# Shaping a nanobody against an ABM domain-containing protein

A phenylalanine on a strand of the target, an ABM domain-containing protein, is the landmark of this site. Around it lie helices bearing methionines, lysines and more aromatic rings. All structures and binding effects here are computed estimates that only experiments could confirm.

Target sequence: MASLHITWHFAPEHVPTFYEALRPLHEKLVQEKECLYFNVYDIMQQPGVVRLVEIWDCDMKWMAEVQSKKDYYAPFFEATKKISLQPQNIEFMKGVGEFRFMRL

Starting nanobody: QVQLVESGGGLVQPGGSLRLSCAASRSISSFYEVGWYRQAPGKERESVASHNYDGTTNYADSVKGRFTISRDNAKNTVYLQMNSLKPEDTAVYYCTTEQFFPRERSWGQGTQVTVSS

The predicted pose of the binder on its target:
């Protein structure tokens, strides 16, 4: 599984603009059958900091060669770049399977 | 968006060694690829070495066994150790990175390496 966090830093008044840009991307991503989890968080201790969490039923090679090349990413990332106070931070993560749990 | 600055180039005799460094303006540890290209006079820019997101490395056949790419994530720096240099290795060497989202490549300004007696 490919798991990632993306973190942005915005002026707090720009967070609604981020959500408007995210909406079309979210609509596309939830249609991808490999997308297992997608959620967006405001970081409560850091106003204006937003984190996206994704979990995908694919390996990193498929993510790199197929999913990352989808054309619907560019409008979103261009929009977020215009309002970001610093470059976005992306973290790819390996799940520790012993501790994995989700209540459905 | 990431700025890349190469250093460590210069003039060296055949059989000598150089170590190139590439300082990145921010963390590149999660990028799809970091690497080195080179361009000799009158030739196309060619890939020399790459270090992928999964830790694998790739080398051009002409440098395999002589060149080593490495990275120091704490310093946001990529290295190219060049041993047993040949006149054919004379080129401008460019540091490069490719991010995941969107897939975009960035280039440094380049550093000259000249191998001559």
């Amino acid at each position: 599984m490919a798991s990632l966090h993306i973190t942005w830093h915005f002026a707090p008044e720009h967070v609604p603009t981020f959500y408007e840009a995210l909406r079309p991307l979210h609509e596309k991503l939830v249609q991808e059958k490999e997308c297992l989890y997608f959620n967006v968080y405001d970081i409560m201790q850091q106003p204006g900091v937003v984190r996206l969490v994704e979990i995908w039923d694919c390996d990193m090679k498929w993510m790199a060669e197929v999913q990352s090349k989808k054309d619907y990413y560019a409008p979103f990332f261009e929009a977020t770049k215009k309002i970001s106070l610093q470059p976005q931070n992306i973290e790819f993560m390996k799940g520790v399977g012993e501790f994995r749990f989700m209540r459905l | 968006q990431v700025q890349l600055v190469e250093s460590g180039g210069g003039l060296v005799q055949p059989g000598g060694s150089l170590r190139l460094s590439c300082a990145a303006s921010r963390s590149i540890s999660s990028f799809y690829e970091v690497g080195w290209y080179r361009q000799a006079p009158g030739k196309e820019r060619e890939s020399v070495a790459s270090h992928n997101y999964d830790g694998t490395t790739n080398y051009a056949d002409s440098v395999k066994g002589r060149f080593t790419i490495s990275r120091d994530n704490a310093k946001n720096t990529v290295y190219l150790q060049m041993n047993s240099l040949k006149p054919e290795d004379t080129a401008v060497y460019y540091c490069t990175t490719e991010q995941f989202f969107p897939r975009e490549r960035s280039w440094g300004q380049g550093t000259q390496v000249t191998v001559s007696s």

Numbering runs sequentially along each chain and follows no antibody scheme. The landmark is target Phe92, which the binder initially touches with Phe100 and Phe101 of CDR3, its third binding loop. Each trial mutates the best design so far, called the reference, and is compared with it.

## CDR3 and the target's helices

Q: Does F100E improve binding to the target?

A: No, it makes predicted binding far worse. Binder Phe100 rests against target Met60, Ala64 and Phe92, and with glutamate there the complex has no reliable modelled arrangement. The likely reason is the cost of burying a charge on a nonpolar patch.

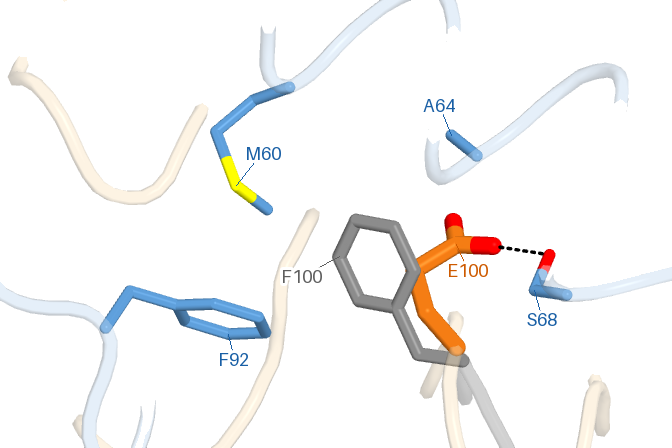
F100E near target Met60, Ala64 and Phe92, with the old side chain gray, the new one orange and target residues blue. Each close-up shows one of several predicted models, with close polar atoms joined by dashes; only those that persist from model to model count as bonds in the text.

Q: Does R103N cost anything in binding?

A: No, it gains predicted binding and becomes the reference. Binder Arg103 hydrogen-bonds to target Ser68 and the Ala64 backbone, but also brings its positive charge up against target Lys69. Asparagine bonds to both the side chain and backbone of Ser68, and relief from the repulsion plausibly explains the gain. Nearby packing also rearranges, with binder Phe100 reaching target Met63 and binder Tyr53 trading target Ala64 for Phe92.

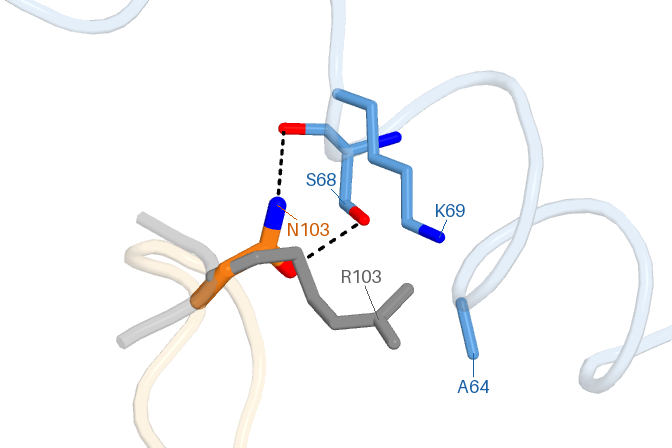
R103N beside target Ala64, Ser68 and Lys69.

Q: How does N103D look for binding?

A: Unremarkable, with predicted binding about unchanged, so binder Asn103 stays. Aspartate keeps a hydrogen bond to target Ser68 and forms a salt bridge with target Lys69, but loses the bond to the serine's backbone. These changes may cancel, since a salt bridge often barely repays the cost of stripping water from its charges.

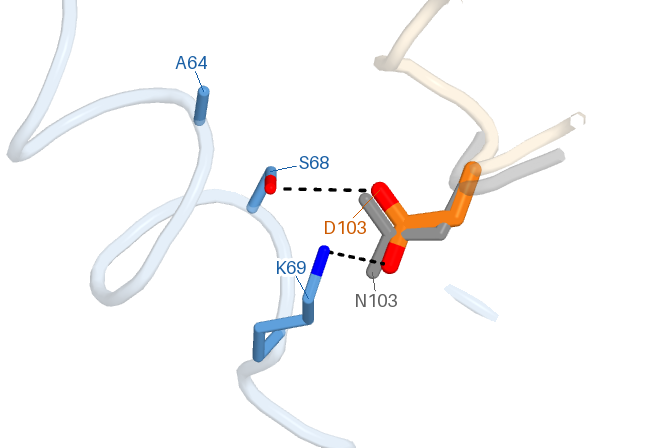
N103D with target Ala64, Ser68 and Lys69.

## The binding loops around the nonpolar patch

Q: Briefly, what does N52S do to binding?

A: It has essentially no predicted effect and is not kept. Neither asparagine nor serine at this CDR2 position makes a lasting contact with the target.

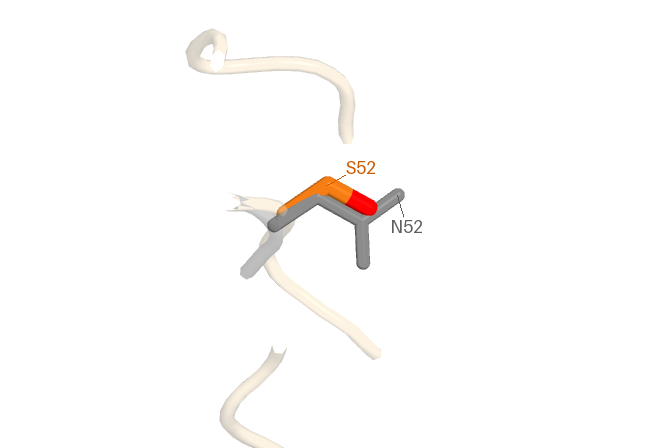
N52S, with no target residue near enough to be drawn.

Q: True or false: with Y32R, the binder no longer binds as well as the reference.

A: True, it is predicted to bind far less well. Binder Tyr32, in CDR1, lies against target Ala64 and Phe92, whereas the arginine variant cannot be placed with confidence. A charged group probably suits this nonpolar surface poorly.

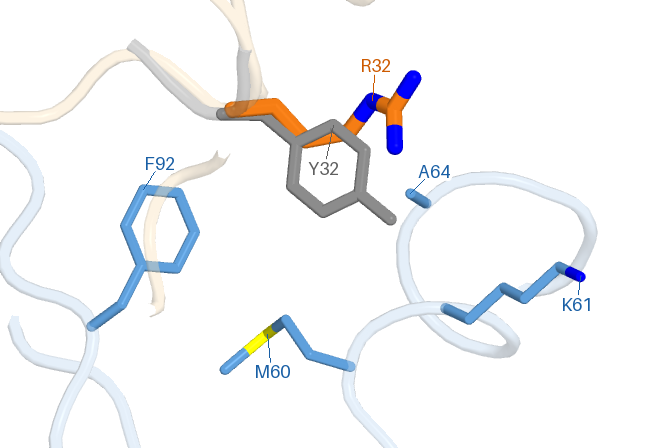
Y32R laid onto the reference's pose, near target Met60, Lys61, Ala64 and Phe92.

Q: A quick question: does F101L make the binder bind better?

A: No, predicted binding stays about the same, and the reference keeps Phe101. Leucine at this CDR3 position gives up target Ile6 and Met63, but still touches Ser68, Tyr73 and Phe77 and preserves the backbone hydrogen bond to target Gln88. Binder Asn103 also loses its bond to the target Ser68 backbone. A smaller hydrophobic side chain apparently supplies the packing that matters.

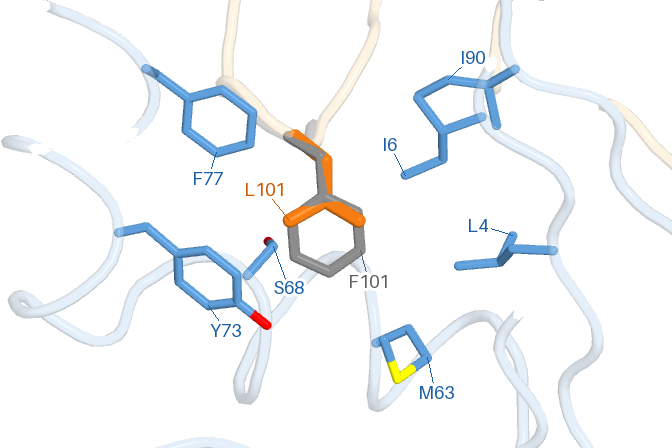
F101L among target Ile6, Met63, Ser68, Tyr73 and Phe77.

Q: Does Y32E improve binding to the target?

A: No, computed binding is far worse. Glutamate loses the tyrosine's contacts with target Ala64 and Phe92 and finds no stable replacement. The binder shifts, separating its Arg26, Tyr53 and Phe100 from target Pro87, Phe92 and Met60, respectively. Since both charges fail at position 32, lost ring packing is a likelier cause than the sign of the charge.

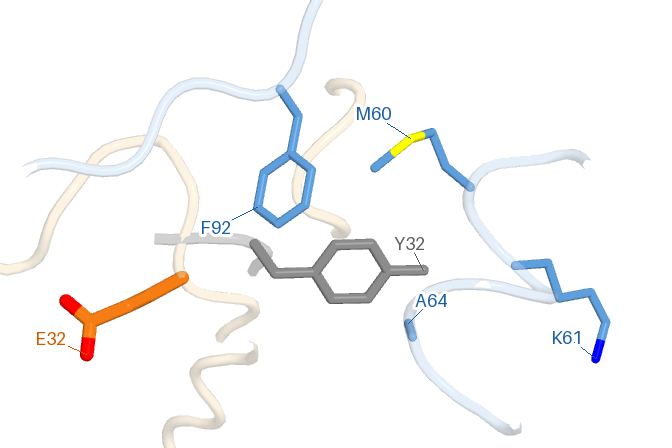
Y32E near target Met60, Lys61, Ala64 and Phe92.

Q: Does P102R cost anything in binding?

A: Yes, a great deal of predicted binding is lost. Binder Pro102, in CDR3, sits against target Phe77, while arginine abandons that ring and approaches the like charge of target Lys81. The binder moves, and its Phe100 leaves target Met60 and Met63. A new salt bridge from binder Glu98 to target Lys69 evidently cannot compensate.

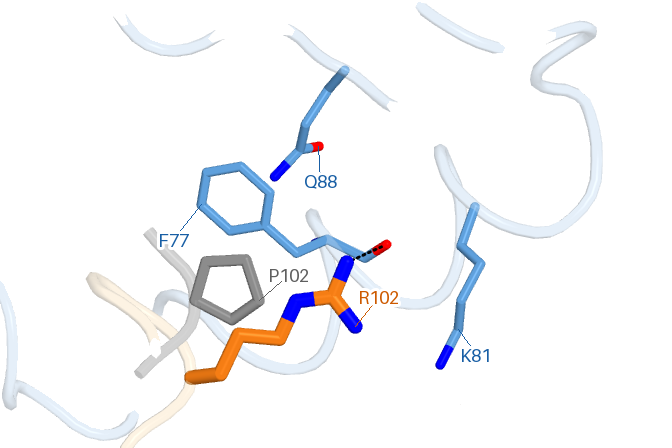
P102R beside target Phe77, Lys81 and Gln88.

Q: How does Y53R look for binding?

A: Poor; predicted binding deteriorates sharply. Binder Tyr53, in CDR2, spans target Met60 and Phe92, but arginine retains only Phe92. Binder Phe100 also loses hold of that methionine, suggesting that a charge here disrupts the nonpolar cover over it.

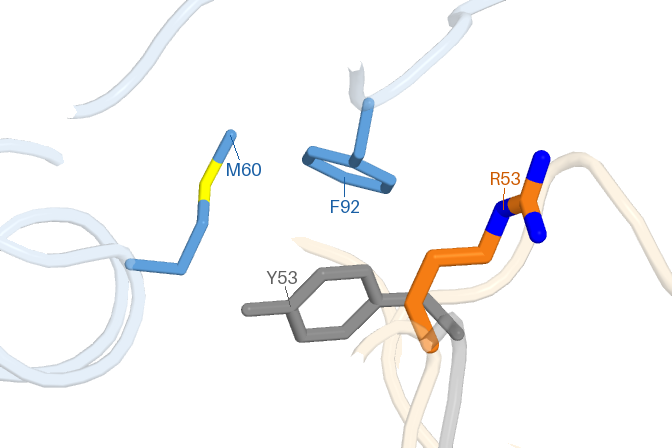
Y53R with target Met60 and Phe92.

Q: Briefly, what does R26T+Y53A+F100Y+N103F do to binding?

A: It severely impairs predicted binding. Binder Thr26 only grazes target Pro87, where arginine makes firm contact, and binder Ala53 falls short of target Met60. Binder Tyr100 keeps only target Ala64 from the phenylalanine's broad footprint, while binder Phe103 exchanges hydrogen bonds with target Ser68 for contact with Lys69. The interface thins in several places, and no single mutation can be blamed.

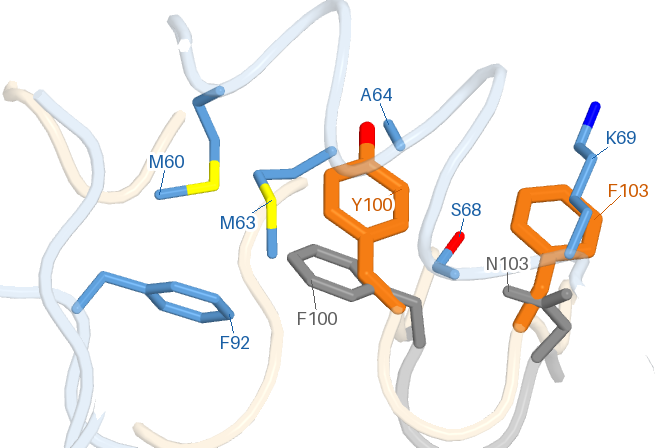
F100Y+N103F near target Met60, Ala64, Ser68, Lys69 and Phe92.

## The target's strand and the neighbouring patch

Q: True or false: with S30N, the binder no longer binds as well as the reference.

A: False; it is predicted to bind better, and S30N joins R103N in the reference. Binder Ser30, in CDR1, only brushes target Asn89, Ile90 and Phe92. Asparagine hydrogen-bonds to Asn89 and settles against Ile90, so its longer polar side chain seems to close a gap to the strand.

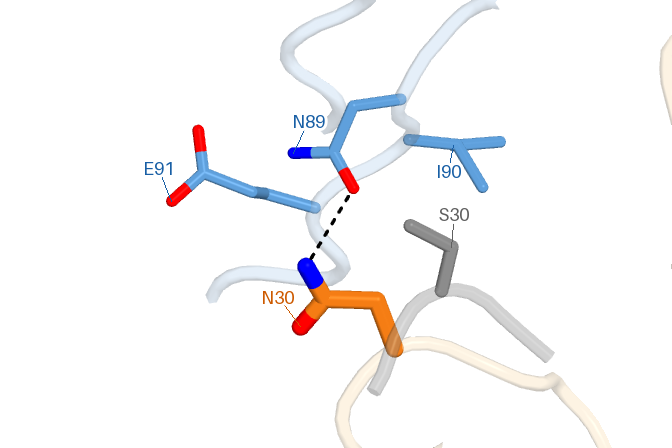
S30N beside target Asn89, Ile90 and Glu91.

Q: A quick question: does S29T+Y53V+E98K+F100I make the binder bind better?

A: Yes, predicted binding goes up, and all four mutations enter the reference. Binder Val53 keeps the tyrosine's contacts with target Met60 and Phe92. Binder Ile100 holds target Ala64, Ser68 and Phe92 while releasing Met60 and Met63. At positions previously without steady contact, binder Thr29 skims target Ile90 and Phe92, and binder Lys98 comes near the like charge of target Lys69.

Binder Arg26 and Asn30 also trade some packing for hydrogen bonds to the target backbone at Gln88 and Ile90, respectively. Those bonds may contribute to the gain, but the credit belongs to the set as a whole.

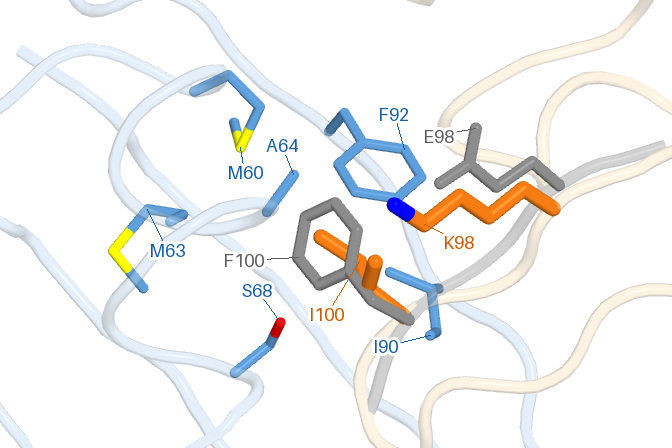
F100I+E98K with target Met60, Met63, Ala64, Ser68 and Phe92.

Q: Does N30D+Y32L+I100L+N103D improve binding to the target?

A: No, it makes modelled binding far worse. Binder Asp30 still bonds to target Asn89 but loses the Ile90 backbone, and binder Leu32 leaves target Met60 and Lys61 while gaining Phe92. Binder Leu100 swaps target Ser68 for Met63, and binder Asp103 replaces its hydrogen bond to target Ser68 with a salt bridge to Lys69. N103D alone is neutral in an earlier reference, which hints that the other mutations, or their combination, are responsible.

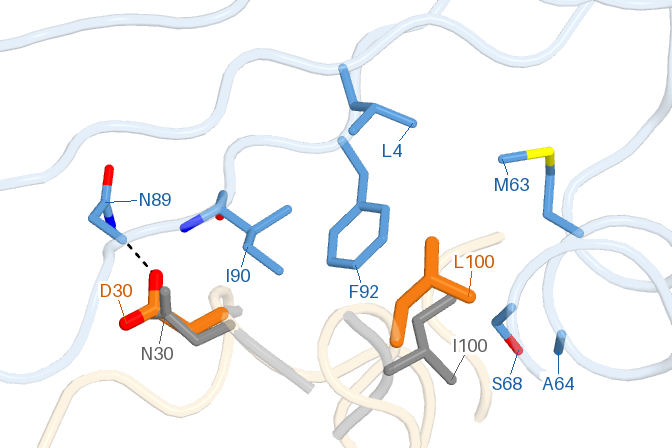
I100L+N30D near target Met63, Ala64, Asn89, Ile90 and Phe92.

Q: Does T29F cost anything in binding?

A: Yes, predicted binding drops. Like threonine, the larger ring at this CDR1 position makes only glancing contact with target Ile90 and Phe92. Binder Ile100 loses target Ser68, but other packing appears, including binder Asn30 against target Ile90. The contacts do not clearly explain the loss.

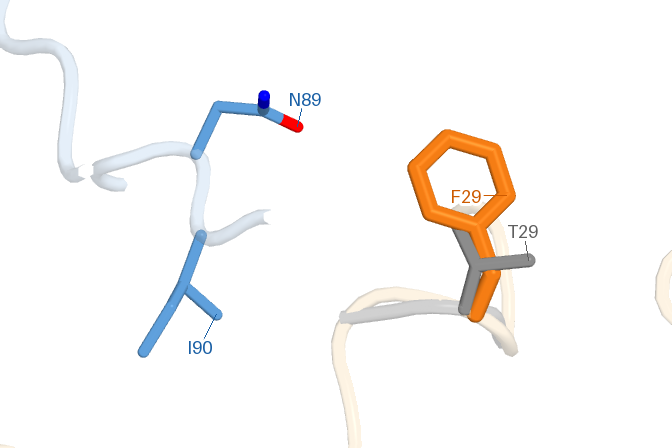
T29F beside target Asn89 and Ile90.

## CDR3 against target Tyr73 and Phe77

Q: How does F101W look for binding?

A: Poor; binding is expected to deteriorate. Tryptophan preserves most of the contacts of binder Phe101, exchanging target Gln67 for Leu4, while neighbouring binder Ile100 loses target Ser68. Given that leucine is tolerated here, the bulkier ring may be crowding the loop.

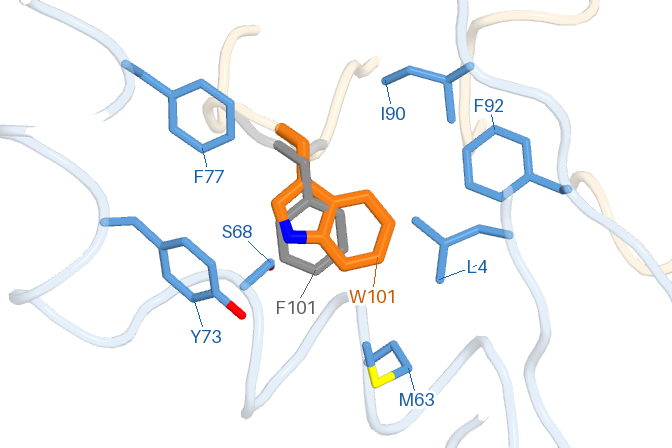
F101W among target Leu4, Met63, Ser68, Tyr73 and Phe77.

Q: Briefly, what does P102Q do to binding?

A: It impairs predicted binding. Glutamine still touches target Phe77, but the hydrogen bonds from the binder's Phe101 backbone to target Gln88 and from binder Asn103 to target Ser68 disappear. With arginine also unfavorable here, proline's rigid ring probably holds CDR3 in a shape that serves its neighbours.

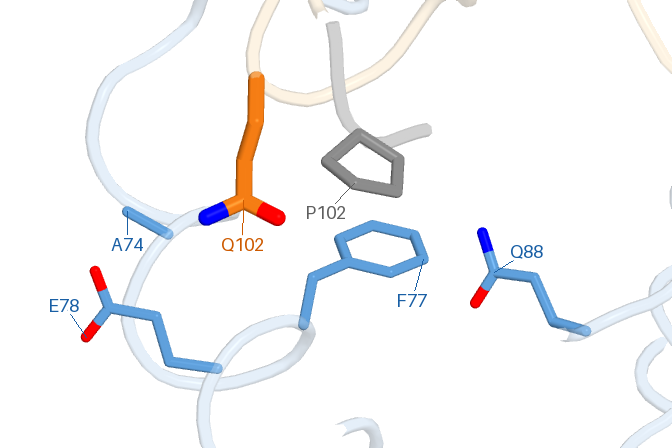
P102Q near target Ala74, Phe77, Glu78 and Gln88.

## The whole interface

The best design carries S29T+S30N+Y53V+E98K+F100I+R103N. It is predicted to bind far better than the starting nanobody, and its interface is modelled with confidence.

Final sequence: QVQLVESGGGLVQPGGSLRLSCAASRSITNFYEVGWYRQAPGKERESVASHNVDGTTNYADSVKGRFTISRDNAKNTVYLQMNSLKPEDTAVYYCTTKQIFPNERSWGQGTQVTVSS

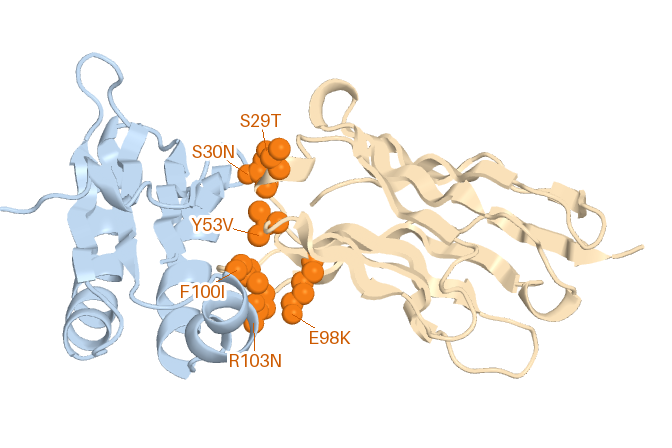
The final complex, with the target pale blue, the binder pale orange and side chains that differ from the start as orange spheres.

The predictions favor a binder that covers target Met60, Ala64 and Phe92 with uncharged, largely hydrophobic side chains: tyrosine at binder position 32, valine or tyrosine at 53, and isoleucine or phenylalanine at 100. Against the target's Tyr73 and Phe77 region, they favor phenylalanine or leucine at binder position 101, followed by proline at 102.

Around this core, they favor hydrogen bonds. Binder Asn30 engages target Asn89 and the Ile90 backbone, and binder Arg26 reaches the target's Gln88 backbone. Binder Asn103 holds target Ser68, with aspartate about as good when introduced alone.

The predictions argue against charges at binder positions 32, 53 and 100, arginine at 103 beside target Lys69, larger rings at binder positions 29 and 101, and replacing the proline at 102.